The target was bacterial signal peptidase I, and the binder was a nanobody of 116 residues. The site consisted of a long loop and the strands beside it.

Target sequence: MQIETGNAGKLDTNGTGWFLGFSEWTRSGEDGAGSLRYMPVDCRSHGLCMKWMVHPAGDPRGIDKPVSEGRTMSILIGSGRFRIVFSESKDFPPEATREIVLSDSGDFATWGEGIYHRYAVDAGCTVLTLRWIPDER

Starting nanobody sequence: EVQLVESGGGLVQPGRSLTLSCAASGFTFSTYIVGWYRQAPGKQRELVAAIYGENINYADSVKGRFTISRDNAKNSIYLQMNSLRPEDTALYYCAAMDLPTLRGYWGQGTQVTVSS

The target's loop ran from P56 to V67, offering nonpolar surface at P60 and I63 and a negative charge at D64. Its strands carried the nonpolar V85 and A120 alongside two arginines, R83 and R118. All structures and effects on binding were computed predictions, and none was measured.

In the starting model, binder I33, A50, Y52, N55 and N57 lay along the loop, while framework residues Y37, R45 and W106 gathered around target D64. The binder's CDR3 reached the strands through M97, L99 and L102. Each variant was compared with the parent sequence, meaning the best design up to that point.

If I33Y was introduced into the binder, binding was predicted to weaken. In CDR1, I33 had rested against target P60 and I63, and with tyrosine there the nanobody could not be placed reliably. The larger ring probably did not fit a space that suited a compact aliphatic side chain. I33 was retained.

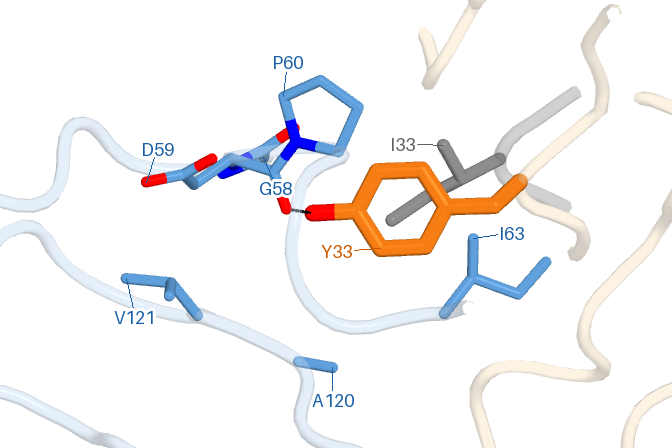
The I33Y swap near target G58, P60 and I63, with the old side chain in gray, the new one in orange and target residues in blue. These views use one predicted model apiece and draw its polar contacts as dashes; some don't hold up in repeat predictions, and the text doesn't count them.

The predicted binding verdict for R103L was steady. R103, in CDR3, had only grazed target P94 and R118, and leucine likewise only grazed R118. Elsewhere, binder I33 picked up target G58, while Y37 lost its packing against target D64 and M97 against target R118. Trading the positive charge for a nonpolar group brought no clear benefit, and the parent sequence stayed unchanged.

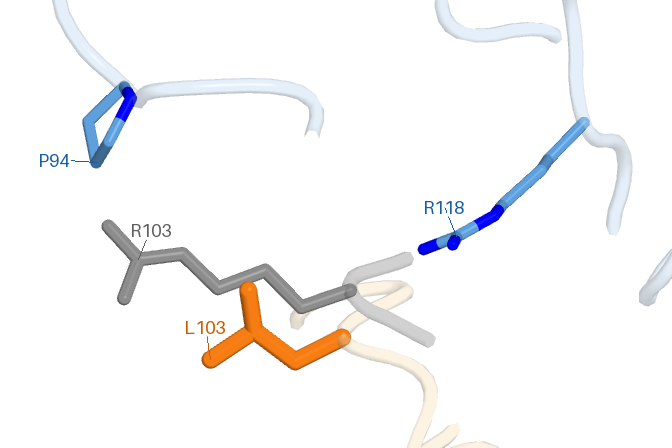
The R103L swap beside target P94 and R118.

When L102D was introduced, the modelled complex was weaker. L102, in CDR3, had lain across target R83, V85 and A120, whereas the aspartate variant had no dependable binding mode. Although a target arginine was close, this patch seemed to need nonpolar cover, and burying a carboxylate there would be costly. Leucine stayed.

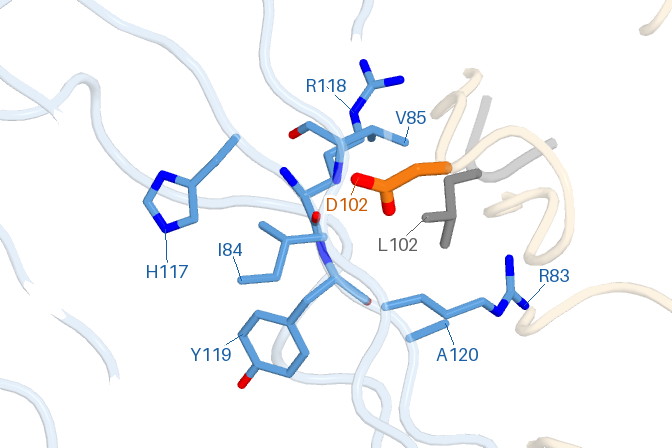
The L102D variant laid onto the parent's pose, with target R83, V85, R118 and A120.

Swapped into the parent sequence, R103E greatly boosted predicted binding. Arginine had made marginal contact with target P94 and R118, and glutamate remained at the fringe of R118. Packing on target P60 also passed from binder N57 to N55. These small shifts did not explain so large a gain. Because neutral leucine had changed little, the likeliest cause was the negative charge, which can attract target R118 without a direct salt bridge. R103E was carried forward.

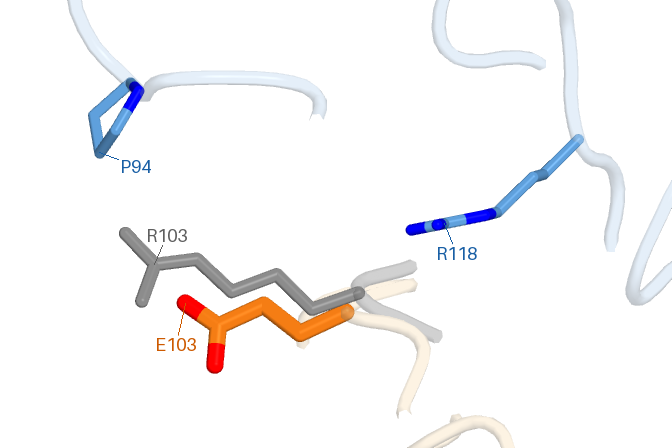
The R103E swap beside target P94 and R118.

Under N57S, the computed interface became stronger. In the new parent sequence this CDR2 asparagine leaned on target R61, and serine did the same. The shorter polar side chain may have settled more easily against the loop, though the contacts gave no clear reason. N57S joined R103E in the parent sequence.

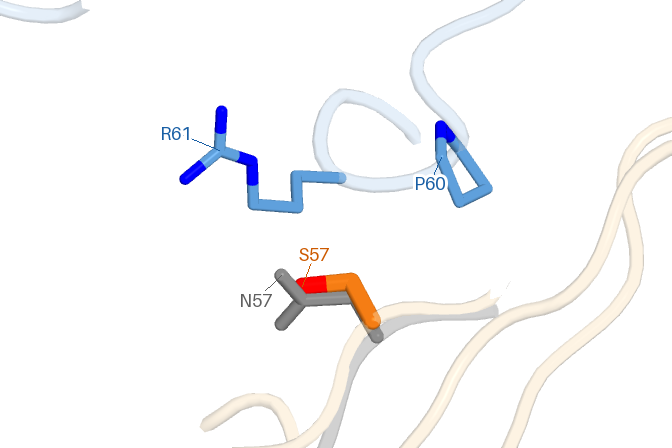
The N57S swap next to target P60 and R61.

If G104E was introduced, binding was expected to weaken sharply. The CDR3 glycine had scarcely reached target R118, while glutamate formed a salt bridge with it and pressed on target I63. However, binder Y37 moved its hydrogen bond from the backbone of target D64 to that of P60, and binder Q44 lost its bond to the backbone of target V67. Adding a side chain apparently shifted the framework along the loop, at a cost the new contacts did not repay. Glycine was kept.

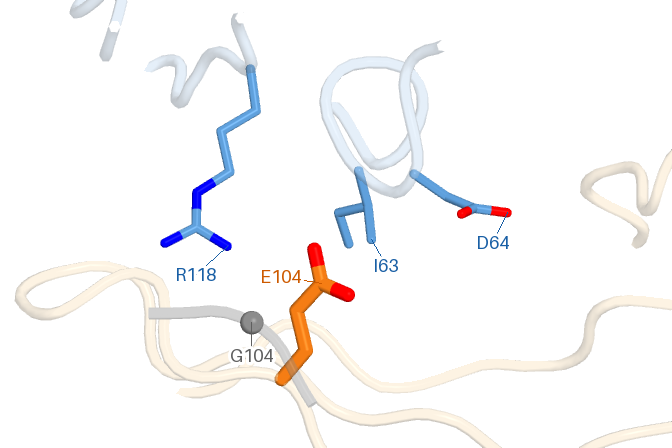
The G104E swap with target I63, D64 and R118.

For I56A, the verdict on predicted binding was much worse. I56, in CDR2, had only brushed target P60, yet the alanine variant could not be docked with confidence. Direct contact did not account for this. The isoleucine may instead have supported the shape of CDR2, where its neighbours met the target. The swap was dropped.

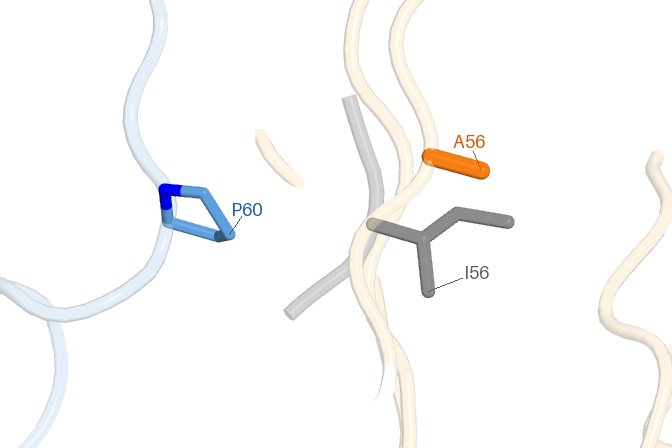
The I56A swap near target P60.

When I51T was introduced, the predicted complex was about as tight as before. Both side chains at this CDR2 position hardly touched target P60, and the only addition was a hydrogen bond from binder N55 to the backbone of target G58. The position seemed to tolerate a smaller, more polar residue, but the parent sequence kept I51.

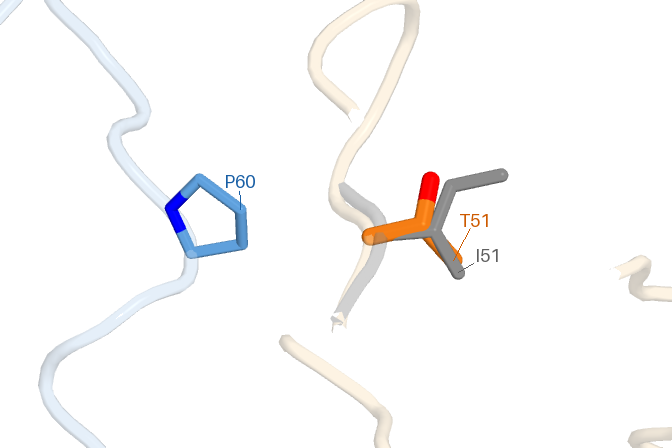
The I51T swap near target P60.

Placed in the parent sequence, L99S left modelled binding essentially unaltered. This CDR3 residue hydrogen-bonded to target R83 through its own backbone, so serine could preserve the bond. Binder Y52 replaced N55 against target P60, and binder Q44 lost its packing on target P66. The swap was not adopted.

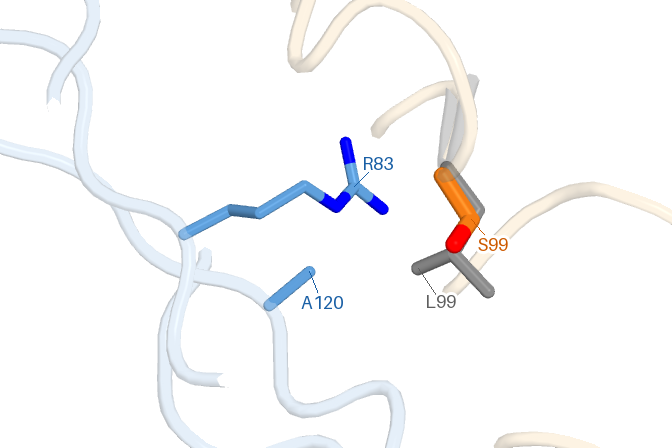
The L99S swap with target R83 and A120.

Under L99V, the interface was predicted to become stronger. The backbone bond to target R83 persisted, binder L102 gained contact with target Y119, and binder N55 bonded to the backbone of target G58. Since serine had not helped, smaller size alone was an unlikely explanation. Valine branches close to the backbone and may have steadied CDR3 against the strands. L99V was carried forward with R103E and N57S.

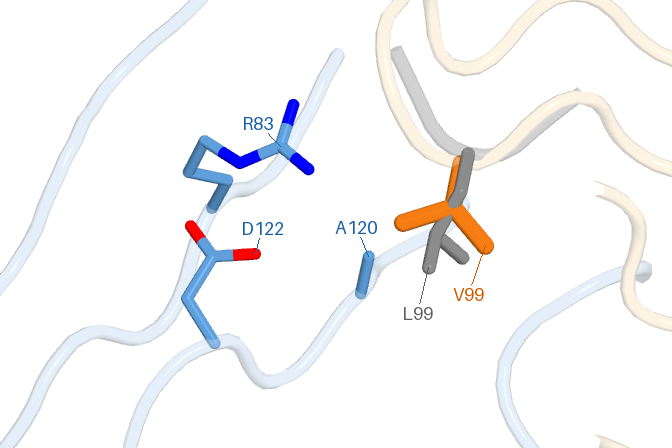
The L99V swap with target R83, A120 and D122.

If G104Q was introduced, predicted binding fell steeply. Where glycine had barely met target R118, glutamine lay against target I63 and R118 and hydrogen-bonded to the I63 backbone. As with glutamate, binder Y37 switched its bond from target D64 to P60, and binder Q44 let go of target V67. A neutral and a charged side chain had now caused similar rearrangements, which pointed to bulk as the problem. G104 remained.

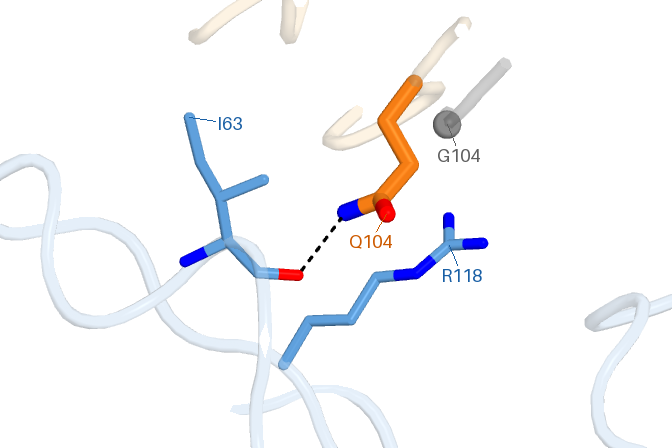
The G104Q swap beside target I63 and R118.

The computed verdict for L102D, this time in the updated parent sequence, was far worse binding. Leucine now covered target Y119 as well as R83, V85 and A120, and aspartate again left the nanobody without a trustworthy placement. The intervening swaps had evidently not relieved the need for nonpolar packing here, and L102 was retained.

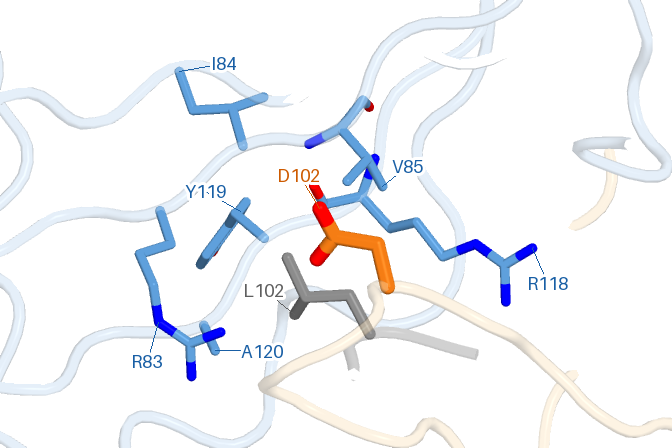
The L102D variant laid onto the updated parent's pose, with target R83, V85, Y119 and A120.

When M97Y was introduced, the modelled complex was much weaker. M97, in CDR3, had bridged loop and strand by touching target I63 and R118. Tyrosine kept both and added packing and a hydrogen bond to the backbone of target Y119. However, binder I33 lost target I63, and binder Y37 left target D64 to bond with P60. The rigid ring probably won its contacts by displacing its neighbours. The swap was rejected.

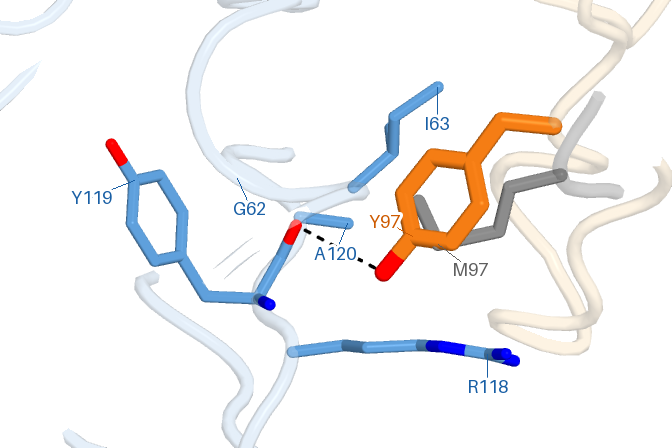
The M97Y swap among target I63, R118 and Y119.

Swapped into the parent sequence, V34I made no appreciable difference to predicted binding. Valine and isoleucine at this CDR1 position both made only glancing contact with target I63, so the extra carbon seemed to add nothing to the interface. V34 stayed.

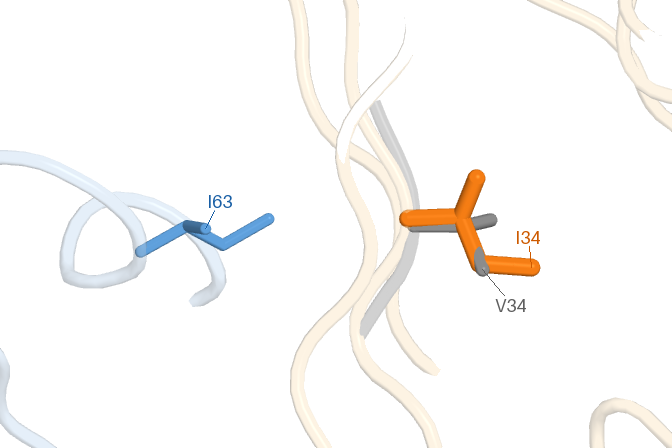
The V34I swap near target I63.

Under M97E, the interface was expected to become far weaker. Methionine had packed against target I63 and R118, and no reliable complex emerged with glutamate. A negative charge near target R118 had helped at the peripheral binder position 103, but here it probably put a carboxylate against nonpolar I63. Methionine was kept.

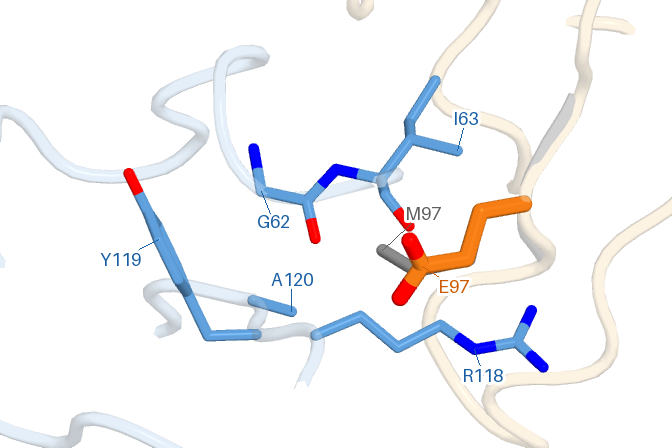
The M97E variant laid onto the parent's pose, with target I63, R118 and Y119.

The best design of the series was N57S+L99V+R103E. Its predicted binding ranked far above that of the start, and its interface was modelled with confidence.

Final nanobody sequence: EVQLVESGGGLVQPGRSLTLSCAASGFTFSTYIVGWYRQAPGKQRELVAAIYGENISYADSVKGRFTISRDNAKNSIYLQMNSLRPEDTALYYCAAMDVPTLEGYWGQGTQVTVSS

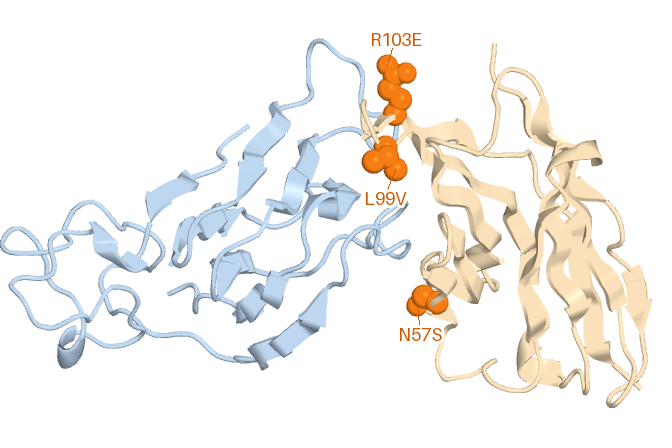
The whole final complex, with the target in pale blue, the binder in pale orange and the side chains that differ from the start as orange spheres.

Overall, the predictions favored medium-sized nonpolar side chains at the centre of the interface: binder I33 on target P60 and I63, M97 between target I63 and R118, and L102 across target R83, V85, Y119 and A120. Polar contacts surrounded them. Binder R45 formed a salt bridge with target D64, binder Y37, Q44 and N55 bonded to the backbone of the target loop, and the backbones of binder V99 and P100 held target R83. The preferred supporting residues in the binder were a small serine at 57, a branched valine at 99 and an acidic glutamate at 103, on the rim near target R118.

The predictions disfavored tyrosine at binder positions 33 and 97, acidic residues at 97 and 102, trimming I56 to alanine, and replacing G104 with a long side chain. Extra hydrogen bonds or a salt bridge did not improve predicted binding when they came with a loss of the framework's existing grip on the target loop.